A helical binder on ATP synthase subunit delta, one mutant at a time

The surface in question is a groove between two helices of ATP synthase subunit delta, here the protein from Eubacteriales. One wall, near the start of the chain, is greasy at one end and strongly acidic at the other. The second wall offers a few more greasy side chains with charged ones between them. The flexible first residues of the target lie close by. The binder is a small protein of 66 residues, and its first two helices do most of the covering.

Every structure and every effect on binding described here is a plausible estimate from a structure prediction model; nothing has been measured.

The target sequence: MAREVESVYGLALFEAAEDEGRIEELYKEAEELVKILHNNTDLMKVLAHPDIKTEEKVGLVEKIFKGTTDALFTEVFKLAVEKGHSRYIEKILKVFIDNSMKKLGIGKAEVSSAFLLSDEQKKKVESKLLETTKYSSLDVNYIVDPSLIGGLVIKIGDRVVDSSVKTSLESLRKSLI

The starting binder: MSPARILARVLLLYRKSPNAPKEIRDGLKNLMDRVIDNADDDDDDFDYSSEEIISFIKYFAKILKR

Co-folded model of the target and the binder:
């Protein structure tokens, strides 16, 4: 099966970063770049627009990213624009981020709770996750979901731990049938 | 050599040589372009392109050293 184009770009970034021993530094920059793209959704619409000339799109990439971003990212973005692959820029970053997380031993977790967790509660959750997994560190996304009523739903790797009040009540309801 | 590995090497050469002569920088950009074009083609055997591309990488690396 042929490899996806965004994988070629993203793996190239990862291997370049690995060759220079800069994976951790560039991983942090890549996460900031994803935030920039999410906060500026019109940027991607412009870069993908068929009526805008390629040289104008390249100039926009230069103006926005040069000086604030490592040249590896800027040059890959310009190359992607020049090849008509600008629609993949976020996917390219995600390929890089995923490979970097594997190399760095970072576990990606999602913690859902009915109410906003305090900083102390977050520290306890993260400490327990590190104790029970092989990850060296965690990247945790905390989500408030009032429908849980209480407790936590934790997704990490391919595992789900659901200790929510919602699930306990559903189990009780099913047992009364 | 995988297309991603080749592209990584060319990107590093390009990044390390911002002040290289225009002909050299244009050659490196053309090489990146060719790597991506070959990666898009399901029918291409990258082995013949890999040897030629590796030769260009070695050539550019040699002339860009101090």

On the target, Val5, Val8, Tyr9, Leu11 and Ala12 form the greasy end of the first wall, and Glu15, Asp19 and Glu20 the acidic end. Leu72, Val76 and Leu79 are the greasy part of the second wall, with Glu75, Glu82 and Lys83 around them. On the binder, helix 1 lays Ala4, Leu7, Ala8, Leu11 and Leu12 along the groove, while Arg5, Arg15 and Lys16 pair with target acids. Helix 2 brings Met32, Asp33, Ile36, Asp37 and Ala39 to the other side. This starting binder is the first baseline. Each mutant below is compared with the baseline of the moment, and a mutant that is predicted to do better takes its place.

Q: Can you tell me, please, whether binding to the target gets worse or better with the Arg5→Ile, Leu11→Met mutant?

A: Worse, most likely, and by a wide margin; the baseline stays. Both residues are in helix 1. In the baseline, Arg5 lies against the target's Glu15 and forms salt bridges with Glu15 and Asp19, while Leu11 rests on Val76. For the mutant, the model finds no docked arrangement it trusts, so there are no new contacts to read. A likely factor is that isoleucine has no charge to offer the two acids, though the pair is not separated here.

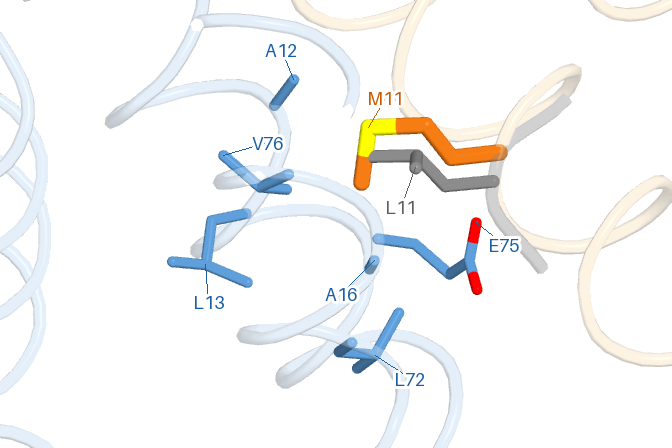
Close-up of Leu11→Met, with the old side chain in gray, the new one in orange and the target's residues, including Leu72, Glu75 and Val76, in blue. Here and below, any dashes link polar atoms that lie close in one sampled model; the discussion ignores those that don't recur across predictions.

Q: I'm deciding whether to order the Ala8→Val, Ala39→Met mutant of this binder. Does it bind the target better or worse than the baseline?

A: Worse; predicted binding drops sharply, and the baseline is kept. Ala8, in helix 1, nestles against the target's Ala12, Glu15 and Ala16. Ala39, at the end of helix 2, touches Val8. Both mutations add bulk, and the predicted docking loses its certainty. Perhaps there is little spare room beside one or both alanines, but which mutation matters more is open.

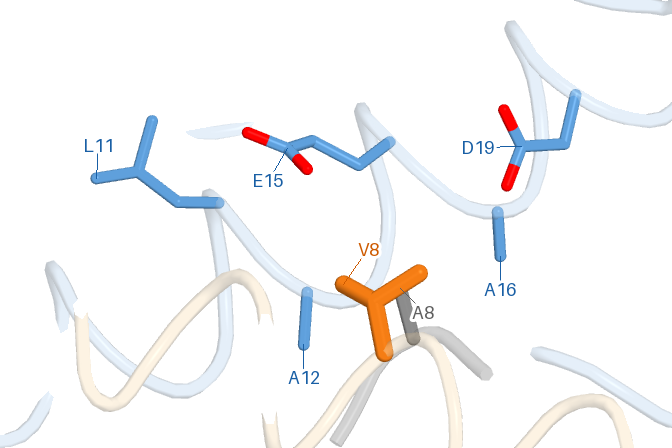
Close-up of Ala8→Val beside the target's Ala12, Glu15 and Ala16.

Q: Imagine a version of this binder that differs from the baseline only by Leu11→Val and Asp33→Glu. How would its affinity for the target compare?

A: Comparable affinity, roughly unchanged, by the model's estimate; the baseline stays. In helix 1, Val11 still reaches the target's Val76 and now touches Leu72 too. In helix 2, Asp33 had a salt bridge with Lys83; Glu33 keeps touching Lys83 but loses that bridge and comes near Glu82, which has the same charge. Leu7 also gains a contact with Leu79. The small gains and losses may simply cancel.

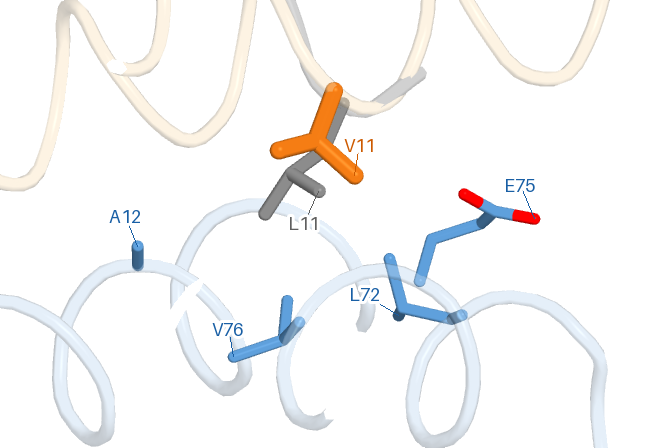
Close-up of Leu11→Val with the target's Leu72, Glu75 and Val76.

Q: Can the Leu7→Asp, Leu11→Gln mutant out-bind the baseline?

A: No, it is predicted to fall far short, and the baseline does not change. These are two leucines of helix 1: Leu7 sits on the target's Tyr9 and Ala12, Leu11 on Val76. The mutant puts a charged side chain and a polar one in their places, and the model can no longer place the binder with confidence. The probable reason is that neither newcomer repays the cost of leaving water for greasy surroundings.

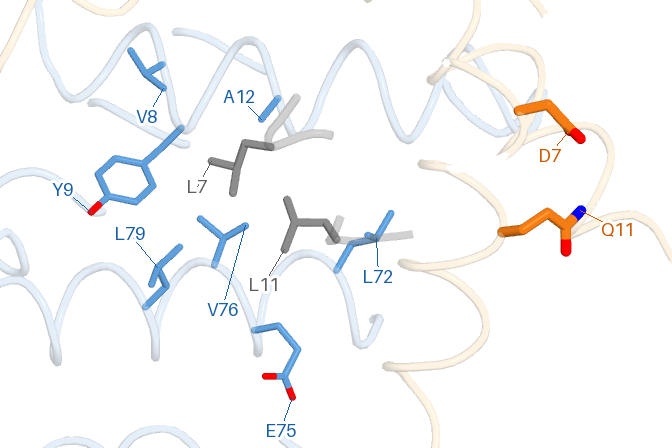
Close-up of Leu7→Asp and Leu11→Gln, laid onto the baseline's pose, near the target's Tyr9, Ala12 and Val76.

Q: Is the Leu11→Val, Leu12→Phe mutant worse at binding than the baseline?

A: Yes, much worse, according to the prediction; the baseline holds. Leu11 meets the target's Val76, and its neighbor Leu12 covers Ala16, Asp19 and Glu20. Val11 was tolerated earlier alongside Glu33, which makes Phe12 the likelier problem, perhaps because its ring is larger than the leucine it replaces. That is only a suspicion, since the two mutations may also hurt each other, and no trusted pose is left to inspect.

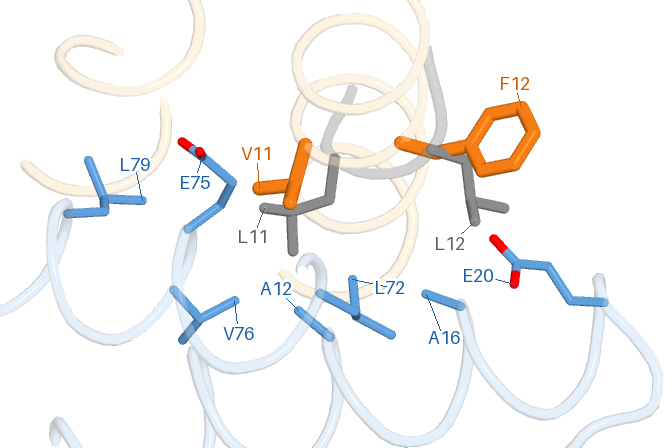
Close-up of Leu12→Phe and Leu11→Val near the target's Ala16, Glu20 and Val76.

Q: In a hypothetical where the baseline acquires Ala8→Ser and Leu12→Ile, which direction would binding move?

A: Downward, most likely, though the binder keeps a readable pose; the baseline stays. Ser8 touches the same target residues as Ala8 did, Ala12, Glu15 and Ala16. Ile12 likewise keeps Leu12's neighbors, Ala16, Asp19 and Glu20. What changes is nearby: Arg15 loses its salt bridge with the target's Asp70. That lost charge pairing may account for part of the drop, but the contacts at the mutated positions do not explain it.

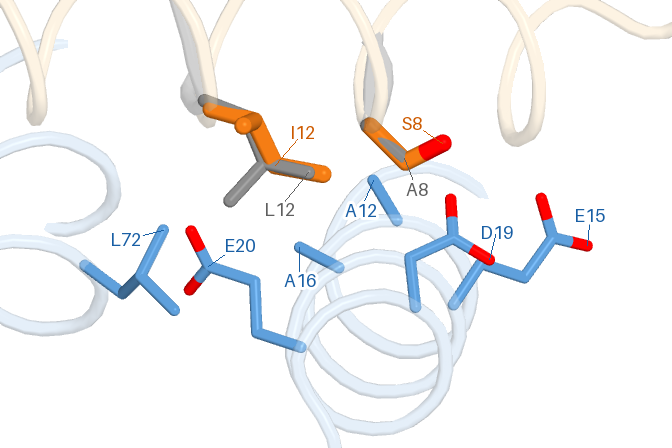
Close-up of Leu12→Ile and Ala8→Ser with the target's Ala12, Glu15, Ala16 and Asp19.

Q: Can you tell me, please, whether binding gets worse or better with the Arg5→Ile, Ala8→Tyr, Ala39→Arg mutant?

A: Worse, most likely, and heavily so; the baseline remains. Arg5 gives up its charge, and with it the salt bridges to the target's Glu15 and Asp19. Ala8, snug against Ala12, Glu15 and Ala16, becomes a large aromatic residue. Ala39, which touches Val8, becomes long and charged. The model offers no dependable pose. Size at positions 8 and 39 is a reasonable suspect, yet with three mutations at once none can be singled out.

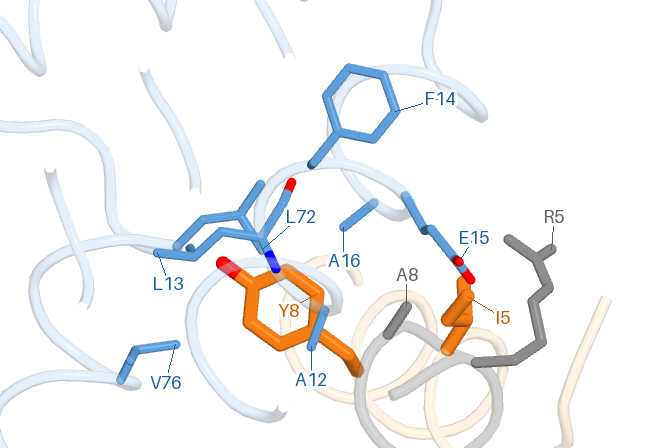
Close-up of Ala8→Tyr and Arg5→Ile, laid onto the baseline's pose, near the target's Ala12, Glu15 and Ala16.

Q: I'm deciding whether to order the Ala4→Ser, Leu7→Asn, Ala8→Lys mutant. Does it bind better or worse than the baseline?

A: Worse; predicted binding falls a long way, so the baseline is unchanged. Three neighbors in helix 1 turn polar or charged. Before, Ala4 rests on the target's Val8 and Leu11, Leu7 on Tyr9 and Ala12, and Ala8 on Ala12, Glu15 and Ala16. Lys8 might seem attractive beside Glu15, but the docking is no longer predicted with any assurance. The loss of greasy surface across the three positions probably outweighs any such attraction.

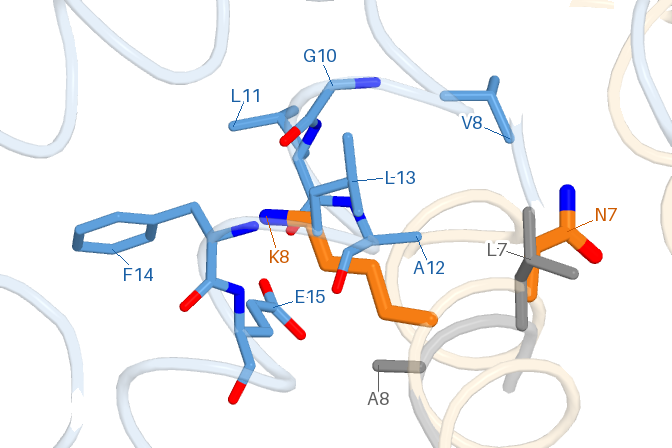
Close-up of Leu7→Asn and Ala8→Lys, laid onto the baseline's pose, near the target's Val8, Leu11, Ala12 and Glu15.

Q: Imagine a version of this binder that differs from the baseline only by Ala39→Ser and Asp40→Pro. How would its affinity compare?

A: Far lower affinity than the reference, as predicted, and the baseline stays. Ala39 closes helix 2 against the target's Val8; Asp40 starts the following loop and only grazes Val5 and His85. Since Asp40 does so little at the interface, its lost contacts hardly account for a large drop. Proline restricts the backbone, so a disturbed chain at this turn is one possible reason, but Ser39 is not cleared.

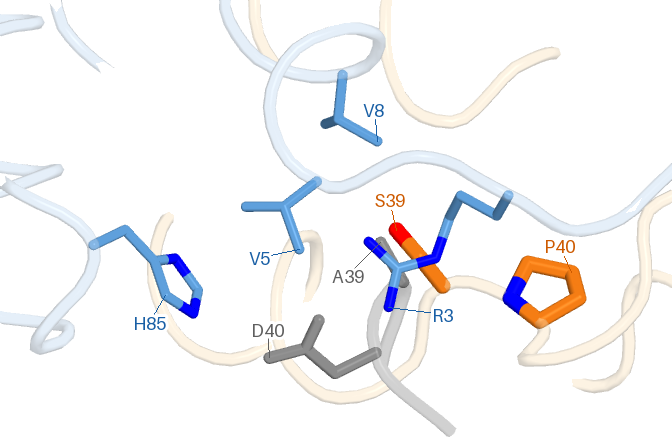
Close-up of Ala39→Ser and Asp40→Pro with the target's Arg3, Val5, Val8 and His85.

Q: Can the Ile36→Met, Tyr48→Glu mutant out-bind the baseline?

A: Yes, it is predicted to, and it becomes the new baseline. Ile36, in helix 2, touches the target's Tyr9 and Lys83. Met36 keeps both and adds Val8 and Leu79, so it now reaches greasy residues on both walls. Position 48, in helix 3, has no lasting contact with the target before or after. Elsewhere, Pro3 touches the target's Arg3 and Asp43 forms a salt bridge with it, while Arg15 leaves Ala71. The longer, flexible methionine plausibly helps, although the part played by Glu48 is not isolated.

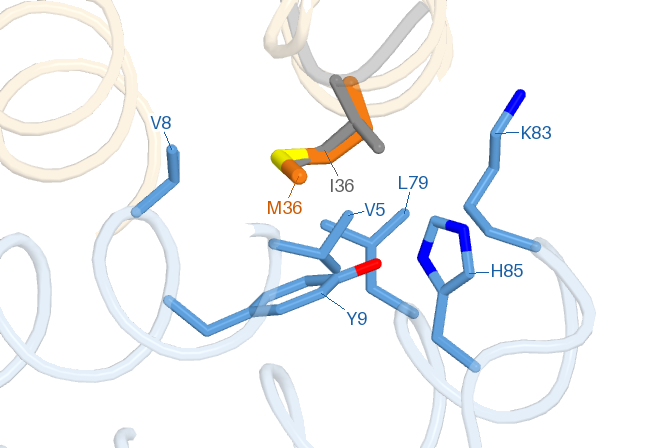
Close-up of Ile36→Met among the target's Val8, Tyr9, Leu79 and Lys83.

Q: Is the Ala4→Ile, Met36→Gly mutant worse at binding than the baseline?

A: Yes, far worse by prediction; the baseline with Met36 stays. In helix 1, Ala4 lies on the target's Val8 and Leu11, and isoleucine makes that spot bulkier. In helix 2, glycine removes the whole side chain that touched Val8, Tyr9, Leu79 and Lys83. The model cannot settle on a pose. Losing all that greasy contact at position 36 is a likely contributor, with Ile4's share unknown.

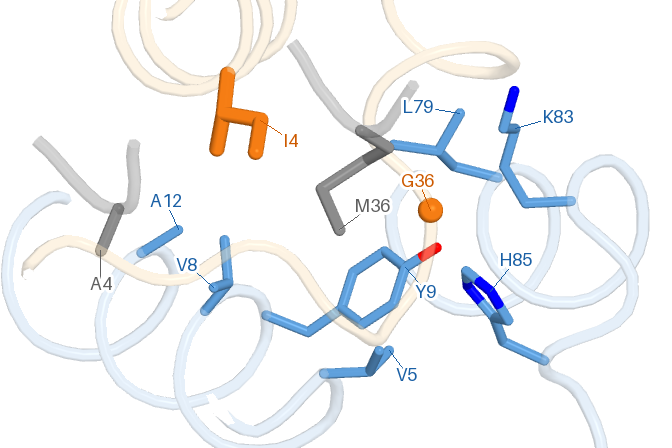
Close-up of Met36→Gly and Ala4→Ile, laid onto the baseline's pose, near the target's Val8, Tyr9, Leu79 and Lys83.

Q: In a hypothetical where the baseline acquires Ala8→Gly and Leu12→Phe, which direction would binding move?

A: Downward, most likely, by a plain but not drastic step; the baseline is retained. Gly8 keeps only faint contact with the target's Ala12, Glu15 and Ala16, where Ala8 sat firmly. Phe12 still covers Asp19 and Glu20 but leaves Ala16. Arg15 now lies along Glu20 as well, which does not make up the difference. Thinner contact with the small alanines of the target is the probable reason, shared between the two mutations.

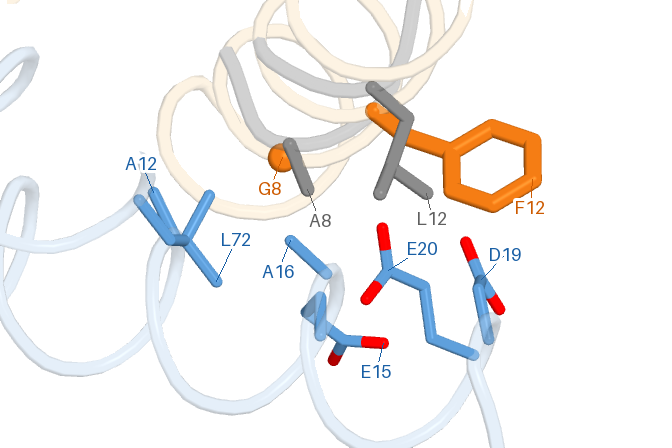
Close-up of Leu12→Phe and Ala8→Gly with the target's Ala12, Glu15, Ala16 and Asp19.

Q: Can you tell me, please, whether binding gets worse or better with the Leu11→Ala, Asp42→Pro mutant?

A: Worse, most likely, and by a large amount, so the baseline stands. Leu11 fills the space by the target's Val76, and alanine is much smaller. Asp42, in the loop after helix 2, touches the target's Met1, and proline there is uncharged and stiffens the chain. No reliable docking remains. Lost greasy bulk at position 11 may matter, but this mutant cannot separate it from the change in the loop.

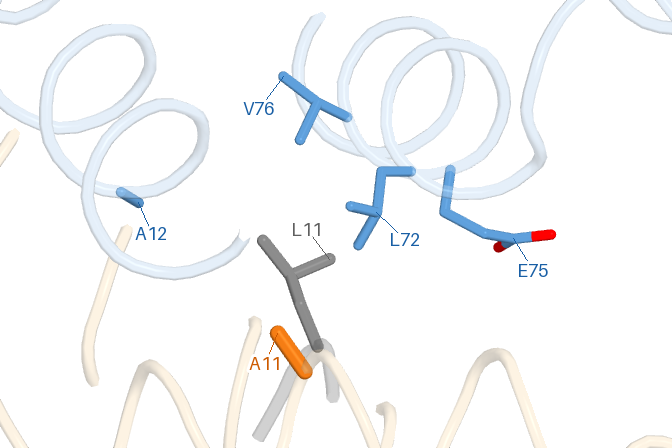
Close-up of Leu11→Ala, laid onto the baseline's pose, near the target's Leu72, Glu75 and Val76.

Q: I'm deciding whether to order the Leu11→Ala, Leu12→Arg, Lys16→Gly mutant. Does it bind better or worse than the baseline?

A: Worse; the predicted drop is large, and the baseline is not replaced. Leu11 gives up its bulk at the target's Val76. Leu12, which covers Ala16, Asp19 and Glu20, becomes positively charged. Lys16 loses its side chain and so its salt bridge with Glu20. Arg12 brings the right charge for those acids, yet the pose is still lost. Perhaps charge alone cannot replace the greasy cover, but three mutations share the blame.

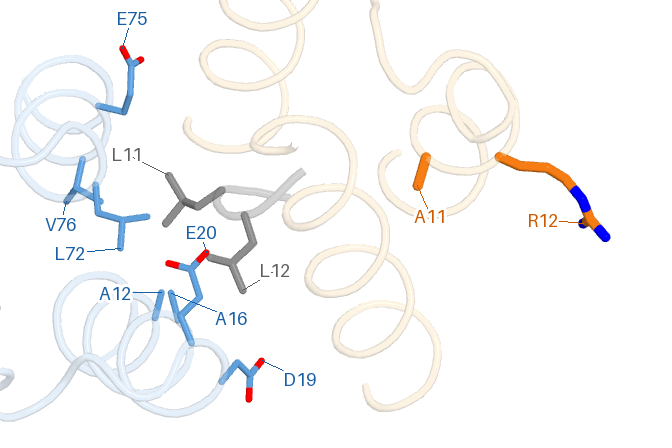
Close-up of Leu12→Arg and Leu11→Ala, laid onto the baseline's pose, near the target's Ala16, Asp19, Glu20 and Val76.

Q: Imagine a version of this binder that differs from the baseline only by Pro18→Glu and Asp33→Ile. How would its affinity compare?

A: Higher affinity than the reference, as modelled, and this mutant is the new baseline. The contacts do not show why. Asp33, in helix 2, had a salt bridge with the target's Lys83; Ile33 only skims Leu79, Glu82 and Lys83. Position 18, in the loop between the first two helices, has no steady contact either way. Lys16 also loses its salt bridge with Glu20, and Ala39 its touch on Val8. The gain may come from the binder's own fold, but that is a guess.

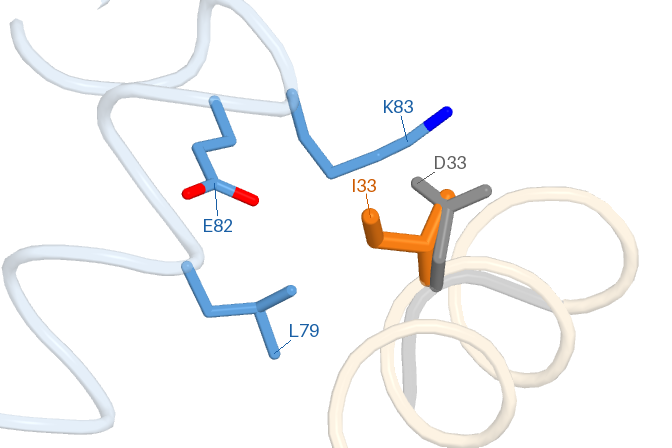
Close-up of Asp33→Ile beside the target's Leu79, Glu82 and Lys83.

Q: Can the Ile6→Leu, Asp47→Glu, Arg66→Gln mutant out-bind the baseline?

A: Yes, it is predicted to, and it becomes the baseline. Position 6 is in helix 1, position 47 in helix 3, and position 66 is the last residue of the chain. None of them has a steady contact with the target, before or after. Two of the mutations are mild, leucine for isoleucine and one acid for another; the third removes a positive charge. The interface offers no explanation, and the credit cannot be divided.

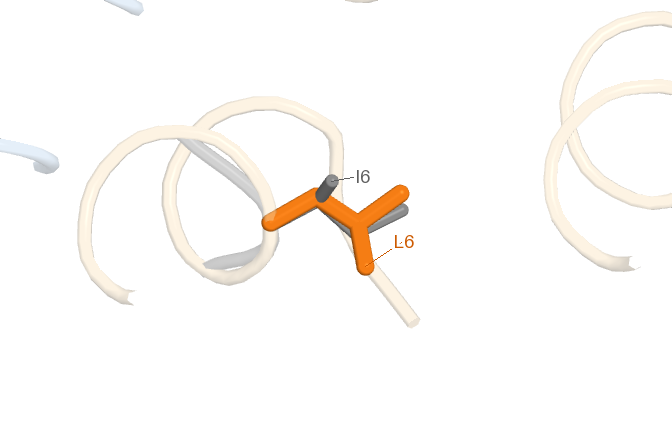
Close-up of Ile6→Leu, where no target residue is close enough to be drawn.

Q: Is the Ile24→Val, Ala39→Val, Glu51→Lys mutant worse at binding than the baseline?

A: No, they're comparable by prediction, so the baseline is kept. Positions 24 and 51, in helices 2 and 3, do not steadily touch the target. At position 39, the backbone of Ala39 makes a hydrogen bond to the target's Arg3; Val39 rests on Val8 instead. Two salt bridges also appear, Arg15 with Asp70 and Asp40 with Lys83. These additions bring no predicted gain, perhaps because the lost hydrogen bond offsets them.

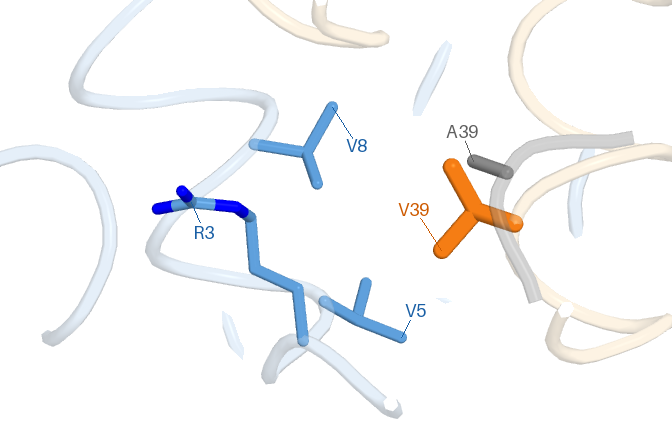
Close-up of Ala39→Val with the target's Arg3, Val5 and Val8.

Q: In a hypothetical where the baseline acquires Ala4→Leu, Ala8→Asp and Leu12→Lys, which direction would binding move?

A: Downward, most likely, and very far; the baseline stays. All three residues are in helix 1. Leu4 is bulkier where Ala4 met the target's Val8 and Leu11. Asp8 places a negative charge where Ala8 sat by Glu15. Lys12 replaces the greasy cover over Ala16, Asp19 and Glu20. The predicted docking falls apart. Repulsion between Asp8 and Glu15 is one plausible cause, not an isolated one.

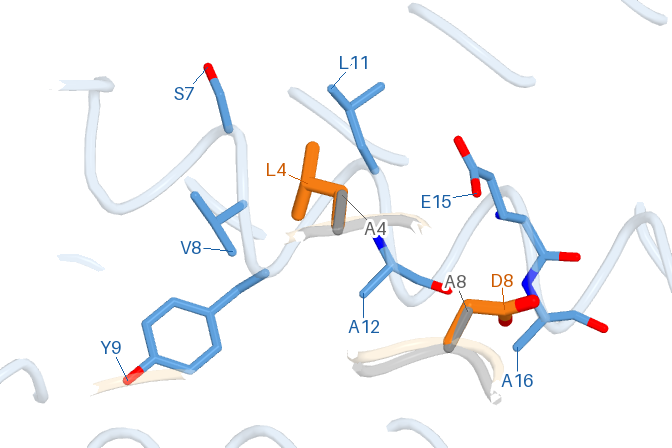
Close-up of Ala4→Leu and Ala8→Asp, laid onto the baseline's pose, near the target's Val8, Leu11, Ala12 and Glu15.

The best design overall is therefore the one that carries Ile6→Leu, Pro18→Glu, Asp33→Ile, Ile36→Met, Asp47→Glu, Tyr48→Glu and Arg66→Gln. It is predicted to bind far better than the starting binder.

The final binder: MSPARLLARVLLLYRKSENAPKEIRDGLKNLMIRVMDNADDDDDDFEESSEEIISFIKYFAKILKQ

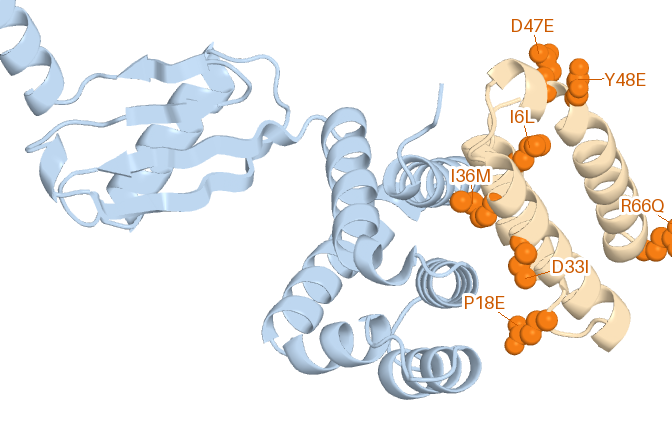
The whole final complex, with the target in pale blue, the binder in pale orange and the side chains that differ from the start as orange spheres.

What does this target want from a binder? The predictions favor a first helix that is small and greasy where it meets the target's first helix. Positions 4 and 8 are alanine in the best design, and every mutant that changes either one is predicted to lose, whether the newcomer is larger, polar, charged or, at position 8, glycine. Those mutations always came with others, so the pattern is suggestive, not proven. Leucine is favored at positions 7 and 12; polar or charged replacements appear only in mutants that lose badly, and at position 12 isoleucine and phenylalanine also come with losses. Position 11 wants a greasy side chain by Val76. Valine was tolerated there once, while alanine, glutamine and methionine appear only in losing combinations.

For the acidic end, the predictions favor keeping Arg5 near Glu15 and Asp19, since both mutants without it fare much worse, each with other changes. On helix 2, methionine at position 36 looks well suited to reaching Val8, Tyr9 and Leu79 together. Position 33 is more forgiving: its salt bridge with Lys83 is lost both in a mutant that ties and in one that improves. Position 39 accepts valine, but methionine, arginine and serine there all come with heavy losses.

Finally, be wary of proline in the loop after helix 2, where both mutants that introduce it do badly, again with partners. And leave room for changes away from the interface: some of the predicted gains arrive with mutations that never steadily touch the target, for reasons the contacts do not reveal.